# Side-chain chemistry at a minibinder interface with an acyltransferase

The binding site on 1-acyl-sn-glycerol-3-phosphate acyltransferase poses a mixed chemical problem. A binder must cover exposed aliphatic and aromatic side chains while also accommodating loops that present positive charges and backbone hydrogen-bonding groups. The candidate examined here is a 93-residue minibinder. All structures and outcomes are computational predictions, untested by experiment.

Target sequence: MKAIVQTIRGGIASALWLMGAPFITTWAAFTTQTRDSACALVGAHFRRFLRRCRIEVKIDGTPPPEGTGAIVCYNESSFADVAAFGMIMWDYVDRVAAADLYAFLPFGRRLARKAQIEMVPRGNRNGTDELIERIVGKVQGGERMAWGGEGHLVGIDGVGHFKRGACIVAIRAQVPIVPVTYYGGHKAMPFPTVRARPGTIHVRFGTPISTVGLTEDDARDLADKVQAIVSQTYEEMRHEAGDA

Starting binder sequence: MSLGGLQKIIEAFEKVFNLTEEQFFALLGAAFLYINAKLSGSKEARKEALKAAEDIRKKFPGNKSPFYTITVNDMTKSLKEDADNDDDDPDFN

Predicted complex (target, then binder):
Amino acid sequence: MKAIVQTIRGGIASALWLMGAPFITTWAAFTTQTRDSACALVGAHFRRFLRRCRIEVKIDGTPPPEGTGAIVCYNESSFADVAAFGMIMWDYVDRVAAADLYAFLPFGRRLARKAQIEMVPRGNRNGTDELIERIVGKVQGGERMAWGGEGHLVGIDGVGHFKRGACIVAIRAQVPIVPVTYYGGHKAMPFPTVRARPGTIHVRFGTPISTVGLTEDDARDLADKVQAIVSQTYEEMRHEAGDA
Amino acid sequence: MSLGGLQKIIEAFEKVFNLTEEQFFALLGAAFLYINAKLSGSKEARKEALKAAEDIRKKFPGNKSPFYTITVNDMTKSLKEDADNDDDDPDFN
């Protein structure tokens, strides 16, 4: 009974999110004049999804400042974490790395350019080098960029393996990497289900890690360090939420 | 939201994008599988999404909805690109 009602709620919320996405994409692509206004429309679409699921988002820690450049490297376990990211992160970064979710949407690439969404492929395939150099240039120029550490939704109550991509960009740009921990998304909406359990997703900005003096040979070790910090923070947040 | 309210939203969507009810639900299902494949990075989820897209292309040949045609083609193209690049330094991204 409880699981069925929660799945119906999450299913309806998911269907409405999918049906609304072509309209939001088209509206943002053609009617907004700034990145901030385009991102506000995208954020509102995710906020409505989370509200329908009865999922709240709470944020703490110190976000990276504007103008000095940073990479925000974070975990994601479920679609609820994606929605939380999509609701809030636009205010704290200037650019995001994302999966190509909007490729099927009308004018999705136009929106992506306006919102500064970079569709970074999995792996390090041909053509990726030019994209990475452009991204490094933006971050060197002072932009803050969000880049998921795991590269996919891990579907566990925990933190998965962090890949090197965010760290390589941070090192090449010689900017700090800021660990950000999302806690509670898999509990609220277990991946890959649409079941929506009422709850709270907690987001914490961690202490920046300097990349001064690092080279790309250090990227694996840096990624392991970021993963360890996010994992430790995840367990701290579990205890603070009373879920231990 | 009531079921009556949801049905009205679905009917409006179908009218705007020139879809039959059958096409709408087929596309919705395929889109859901596509998103799951993209977010999970799972080869099995990708195969399911590709099969769903191929199945609806076969079921609705000669469809005149530009939205339907473009969406199915773009999803398929994106998933095939992922398959072509599966093993290029998987620890990068």
């Amino acid at each position: 009974m409880k699981a069925i009602v929660q799945t119906i709620r999450g299913g309806i919320a998911s269907a409405l999110w999918l049906m609304g996405a072509p309209f939001i994409t088209t509206w943002a692509a053609f009617t907004t004049q700034t990145r901030d206004s385009a991102c506000a429309l995208v954020g509102a679409h995710f906020r409505r999804f989370l509200r329908r699921c009865r999922i709240e988002v709470k944020i703490d820690g110190t976000p990276p400042p504007e103008g000095t450049g940073a990479i925000v490297c974070y975990n994601e376990s479920s679609f609820a974490d994606v929605a939380a990211f999509g609701m809030i992160m636009w205010d704290y970064v200037d650019r995001v790395a994302a999966a190509d979710l909007y490729a099927f949407l009308p004018f999705g690439r136009r929106l992506a350019r306006k919102a500064q969404i970079e569709m970074v492929p999995r792996g390090n395939r041909n053509g990726t080098d030019e994209l990475i150099e452009r991204i490094v240039g933006k971050v060197q120029g002072g932009e803050r960029m969000a880049w998921g550490g795991e590269g996919h939704l891990v579907g566990i109550d925990g933190v998965g393996h962090f890949k090197r991509g965010a760290c390589i960009v941070a090192i090449r740009a010689q900017v700090p990497i800021v660990p950000v921990t999302y806690y509670g998304g898999h509990k609220a909406m277990p991946f890959p289900t649409v079941r929506a359990r009422p709850g709270t997703i907690h987001v914490r900005f961690g202490t920046p890690i300097s990349t001064v003096g690092l080279t790309e040979d250090d990227a694996r070790d840096l990624a392991d360090k970021v993963q360890a910090i996010v994992s430790q923070t995840y367990e701290e947040m579990r205890h603070e939420a009373g879920d231990a | 939201m009531s079921l009556g309210g949801l049905q009205k939203i679905i009917e409006a969507f179908e009218k705007v994008f020139n879809l039959t009810e059958e096409q709408f639900f087929a596309l919705l299902g395929a889109a859901f599988l596509y998103i799951n494949a993209k977010l999970s990075g799972s080869k099995e989820a990708r195969k399911e999404a590709l099969k769903a897209a191929e199945d609806i292309r076969k079921k609705f040949p000669g469809n005149k909805s530009p939205f339907y045609t473009i969406t199915v083609n773009d999803m398929t193209k994106s998933l095939k690109e992922d398959a072509d690049n599966d093993d290029d330094d998987p620890d990068f991204n």

In the starting model, binder helices 1 and 2 lie against the target's helical surface from Ala15 to Phe23. Helices 2 and 4 meet the target loop around Phe104, and an acidic tail reaches target Arg164 and Arg220. Each design mutates the best design so far, and its mutations are carried forward only where stated.

## The hydrophobic face and the scaffold behind it

Assuming the binder acquires Phe13Ile/Phe67Ser, the complex is predicted to be less stable. Binder Phe13 in helix 1 spans target Met19, Pro22 and Phe23, whereas isoleucine reaches only Phe23. In helix 4, binder Phe67 rests on target Pro22 and Pro106, but serine merely grazes Pro106. Both mutations reduce nonpolar coverage, and either could account for the loss.

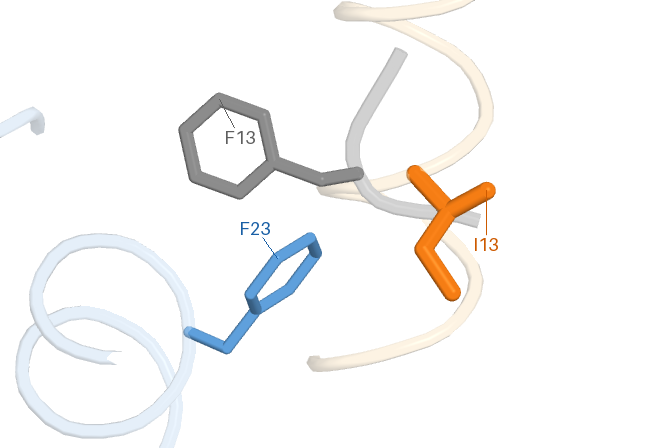
Phe13Ile near target Phe23, with the old binder laid onto the new pose, the old side chain gray, the new one orange and the target blue. Here and below, any dashes link polar atoms that lie close in one sampled model; the description keeps to bonds found in a majority of the models.

Glu48Lys/Ala53Leu likely favors complex formation. Neither of these helix 3 positions touches the target steadily, before or after mutation. Elsewhere, binder Ile9 gains target Met19 while binder Phe32 loses target Leu18. The contacts do not explain the improvement, although an indirect effect on the fold is possible. Both mutations are carried forward.

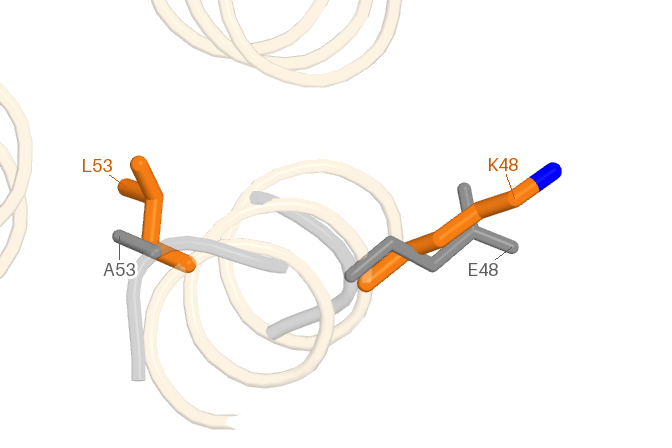
Glu48Lys/Ala53Leu, with no target residue close enough to be drawn.

There is reason to expect that Leu6Lys/Met75Leu makes binding much weaker. Binder Leu6 lies against target Ile12 and Leu16; lysine makes no steady contact, and binder Met1 and Ile9 also release Leu16. Binder position 75 meets target Phe104 with either side chain. Charge may loosen helix 1 from a nonpolar surface, though the mutations are not tested separately.

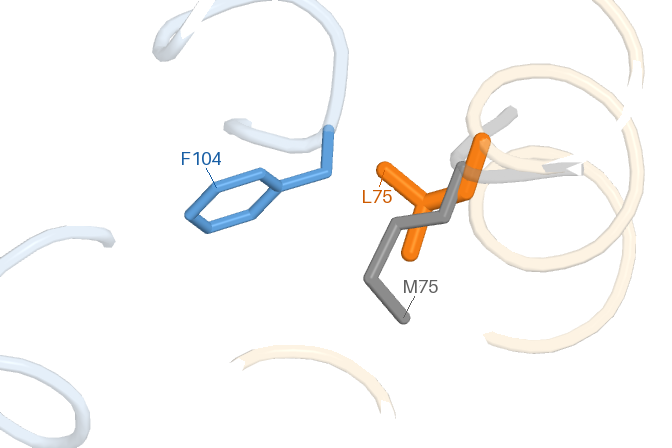
Met75Leu beside target Phe104.

Put simply, Ile70Met should leave this binder sticking about as tightly as before. In this model, Ile70 of binder helix 4 has no steady partner, while the longer methionine reaches target Pro106. That added contact brings no evident advantage.

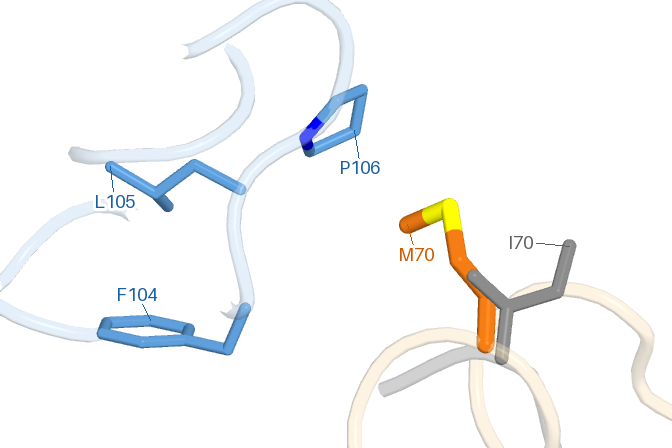
Ile70Met with target Phe104, Leu105 and Pro106.

With Ile9Tyr/Phe17Met, the complex is expected to be far less stable. Both helix 1 positions keep their partners: target Leu16 and Met19 for position 9, and target Phe23 for position 17. The contacts therefore leave the loss unexplained, although side chains of different shape can touch the same residues and fit them less well.

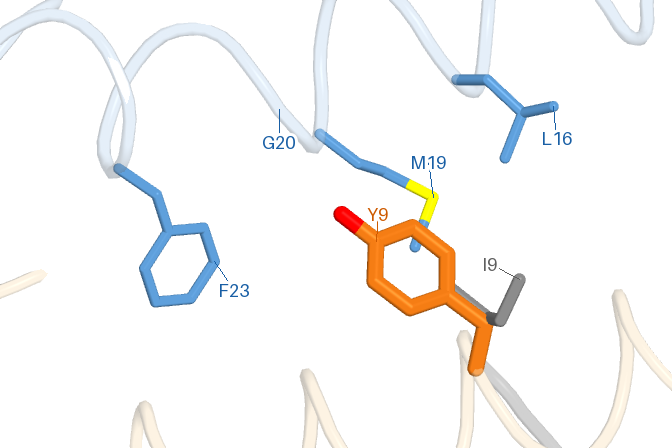
Ile9Tyr among target Leu16, Met19, Gly20 and Phe23.

## The target loops around Phe104 and Phe191

Asn36Met/Leu39Val likely disfavors complex formation. In binder helix 2, Asn36 only brushes target Phe191 and Pro192, while methionine engages both, along with Phe79. Binder Val39 keeps leucine's backbone hydrogen bond to target Leu153 but exchanges target Val82 for Phe191. The shorter side chain may fill this site less well, though contacts also rearrange along helix 1 and the cause remains uncertain.

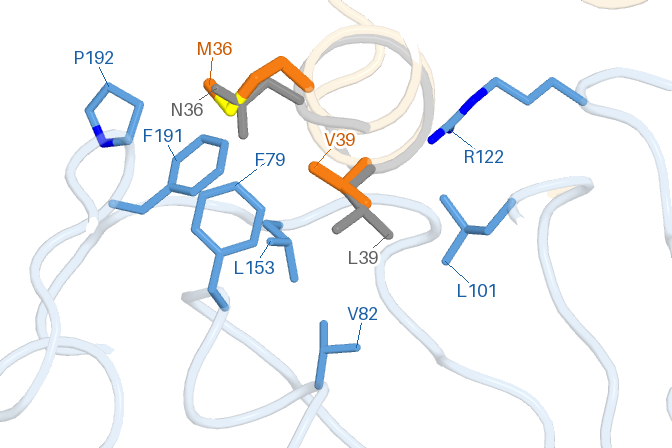
Asn36Met/Leu39Val amid target Phe79, Val82, Leu101, Leu153, Phe191 and Pro192.

There is reason to expect that Asp74Asn makes binding stronger. Asp74, in binder helix 4, touches target Ala103; asparagine instead lies against target Phe104 and hydrogen-bonds to its backbone. A neutral amide can donate a hydrogen bond and is easier to bury than a carboxylate, which plausibly suits this nonpolar loop. Binder Phe67 and Ile70 also gain target Leu105 and Pro106, respectively. The mutation is carried forward.

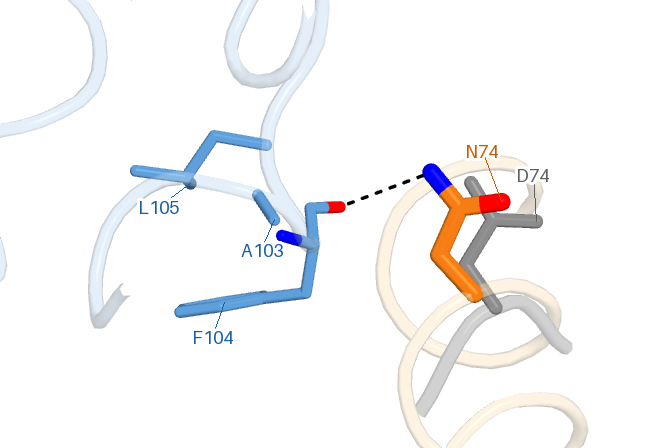
Asp74Asn beside target Ala103, Phe104 and Leu105.

In short, Asn36Glu/Asn74His is predicted to leave the binder holding on much as before. Binder Glu36 makes fuller contact with target Pro192 than asparagine does. Binder His74 preserves both the contact with target Phe104 and the bond to its backbone, suggesting that another largely neutral, hydrogen-bonding side chain can serve here.

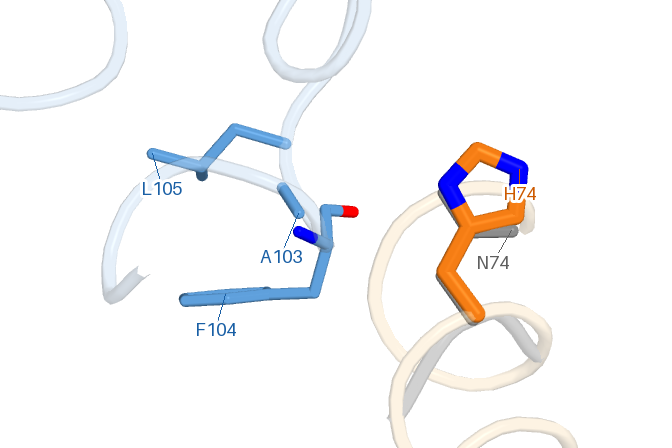
Asn74His beside target Ala103, Phe104 and Leu105.

Assuming the binder acquires Phe67Gln, the modelled complex will be far less stable. The binder's ring bridges target Pro22, Leu105 and Pro106, whereas glutamine finds no steady partner. Binder Phe17 also loses target Pro22 and Phe23. This single mutation suggests that a large nonpolar group is needed between the target's helix and loop, consistent with the earlier design containing serine here.

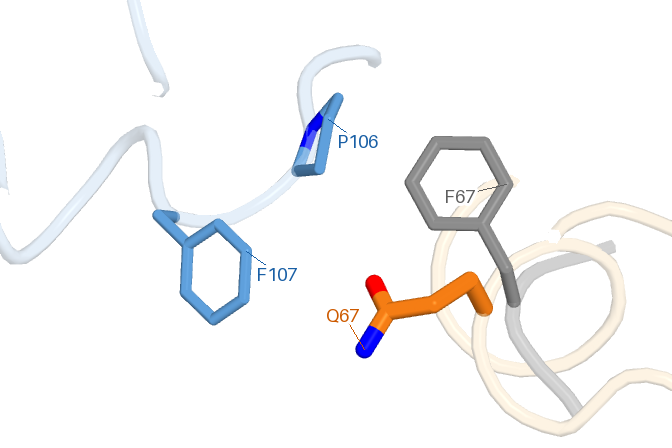
Phe67Gln near target Pro106 and Phe107, with the old binder laid onto the new pose.

Phe13Asn/Ser40Trp likely works against complex formation. Binder Trp40 retains serine's contact with target Phe191, adds Pro192 and forms a backbone hydrogen bond to target His152. Binder Asn13, however, gives up target Pro22 and places an amide against Met19 and Phe23. Losing the ring may outweigh the gains, or tryptophan may itself be too bulky.

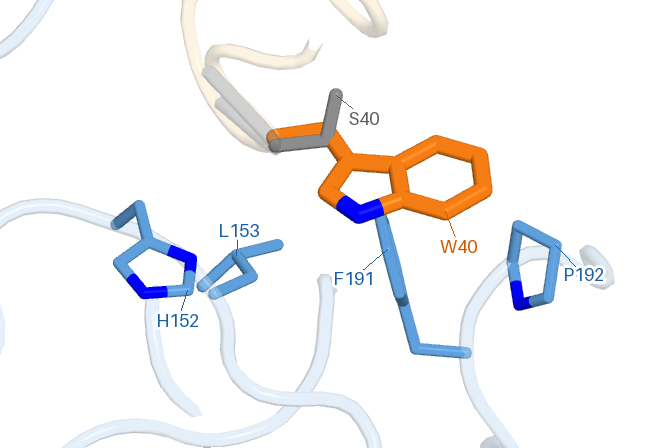
Ser40Trp with target His152, Leu153, Phe191 and Pro192.

## The helical contacts and the polar tail

Leu6Phe/Ile70Val is expected to make binding neither appreciably stronger nor weaker. Binder Phe6 keeps target Ile12 and Leu16 and extends to Ala15 and Met19, while the smaller binder Val70 only skims target Pro106. The effects may cancel, or both positions may tolerate a range of nonpolar side chains.

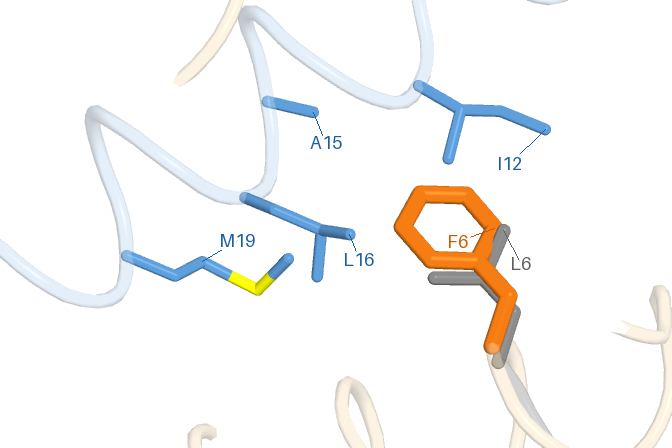
Leu6Phe against target Ile12, Ala15, Leu16 and Met19.

Put simply, Tyr34Asp/Ile70Arg is predicted to make this binder stick much less tightly. Binder Tyr34 and Ile70 lean on target Phe104 and Pro106, respectively; aspartate scarcely reaches Phe104, and arginine has no steady contact. Binder Ile35 also shifts from target Leu101 to Phe104. Charged groups probably suit this nonpolar loop poorly, but their separate costs are unknown.

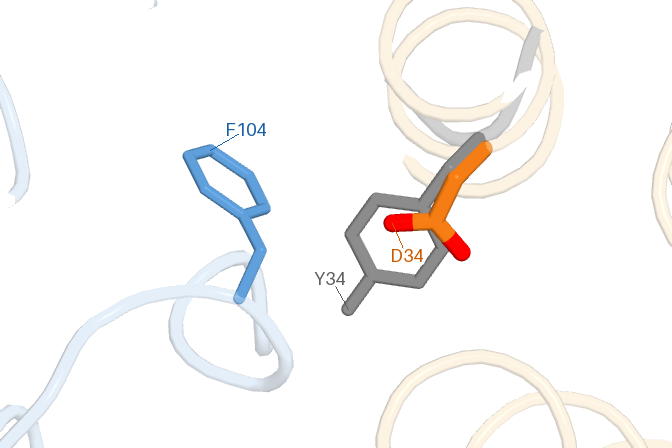
Tyr34Asp beside target Phe104.

If the binder acquires Ile9Arg/Asn36Gln, the complex is predicted to be about as stable as before. Binder Arg9 leaves target Leu16 and Met19 and approaches the like charge of target Arg52. Binder Gln36 turns a glancing contact with target Pro192 into a closer one, with a hydrogen bond to its backbone. This may compensate, or position 9 may contribute little.

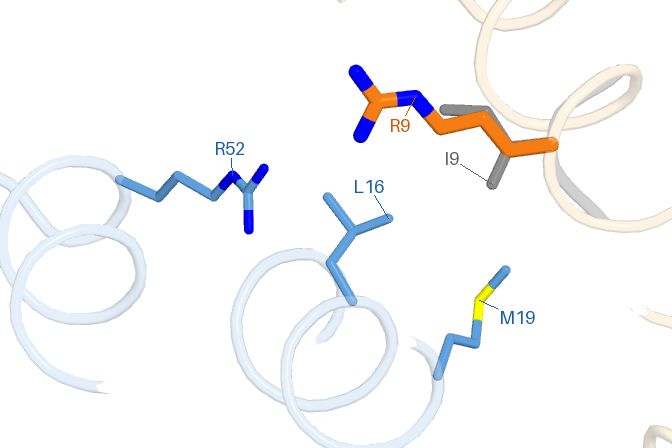
Ile9Arg with target Leu16, Met19 and Arg52.

Phe13Tyr/Asn93Asp likely disfavors complex formation. Binder Tyr13 keeps the ring's partners and adds a hydrogen bond to the backbone of target Met19. At the tail's end, binder Asn93 hydrogen-bonds to target Trp147 and the backbone of Val120 and Pro121. Aspartate loses the Val120 and Pro121 bonds and forms a salt bridge with target Arg122. The new polar interactions may not repay the cost of shedding water, though neither mutation is isolated.

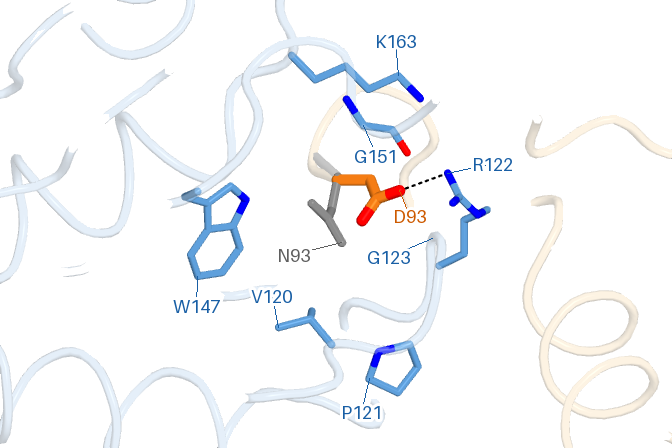
Asn93Asp among target Val120, Pro121, Arg122, Trp147 and Lys163.

There is reason to expect that Leu28Glu/Gly41Ala makes binding much weaker. Leu28 of binder helix 2 covers target Ala15 and Leu18, whereas glutamate only brushes target Thr7, Pro192 and Val194. In the following binder loop, Ala41 meets target Arg122 more fully than glycine does. The whole binder shifts, perhaps to avoid burying a carboxylate, although a stiffer loop could also contribute.

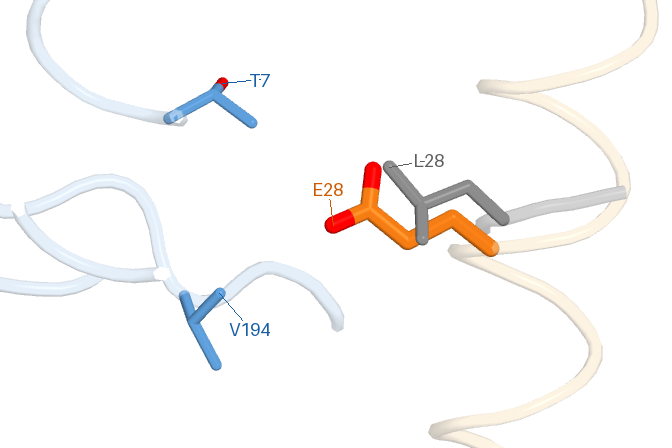
Leu28Glu near target Thr7 and Val194, with the old binder laid onto the new pose.

## The interface as a whole

The best design overall carries Glu48Lys/Ala53Leu/Asp74Asn. It is predicted to bind far better than the starting binder, and its interface is modelled with confidence.

Final binder sequence: MSLGGLQKIIEAFEKVFNLTEEQFFALLGAAFLYINAKLSGSKEARKKALKALEDIRKKFPGNKSPFYTITVNNMTKSLKEDADNDDDDPDFN

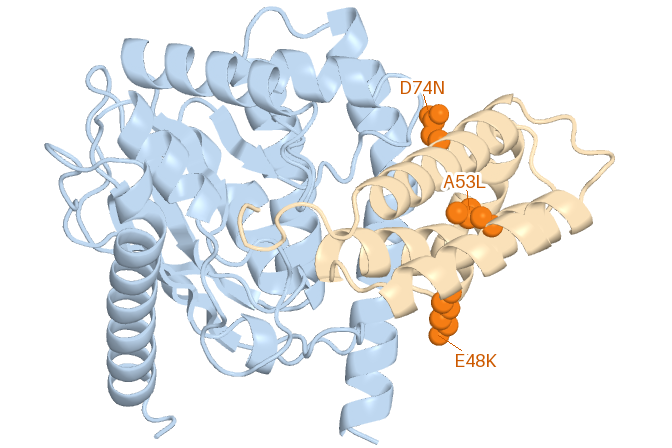
The final complex, with the target pale blue, the binder pale orange and the Glu48Lys/Ala53Leu/Asp74Asn side chains as orange spheres.

The predictions favor broad nonpolar coverage of the target from Ile12 to Phe23 and from Leu101 to Pro106. Support is clearest for binder Phe67. Paired mutations suggest also keeping binder Phe13, Phe17 and Tyr34, a large nonpolar residue at position 6, and leucine at positions 28 and 39. At binder position 74, the models prefer a neutral side chain that hydrogen-bonds to the backbone of target Phe104. Binder Lys48 and Leu53 are favored together, for reasons that remain unclear.

In the modelled tail, binder Asp89 pairs with target Arg164, binder Asp91 with target Arg164 and Arg220, and binder Phe92 rests against target Ile132 and Ile168, although none of these positions is varied. Binder Asn93 supplies hydrogen bonds beside them, while binder positions 36 and 70 appear relatively tolerant. Above all, the predictions argue against replacing the principal nonpolar residues with small, polar or charged ones, even when a design gains contacts elsewhere.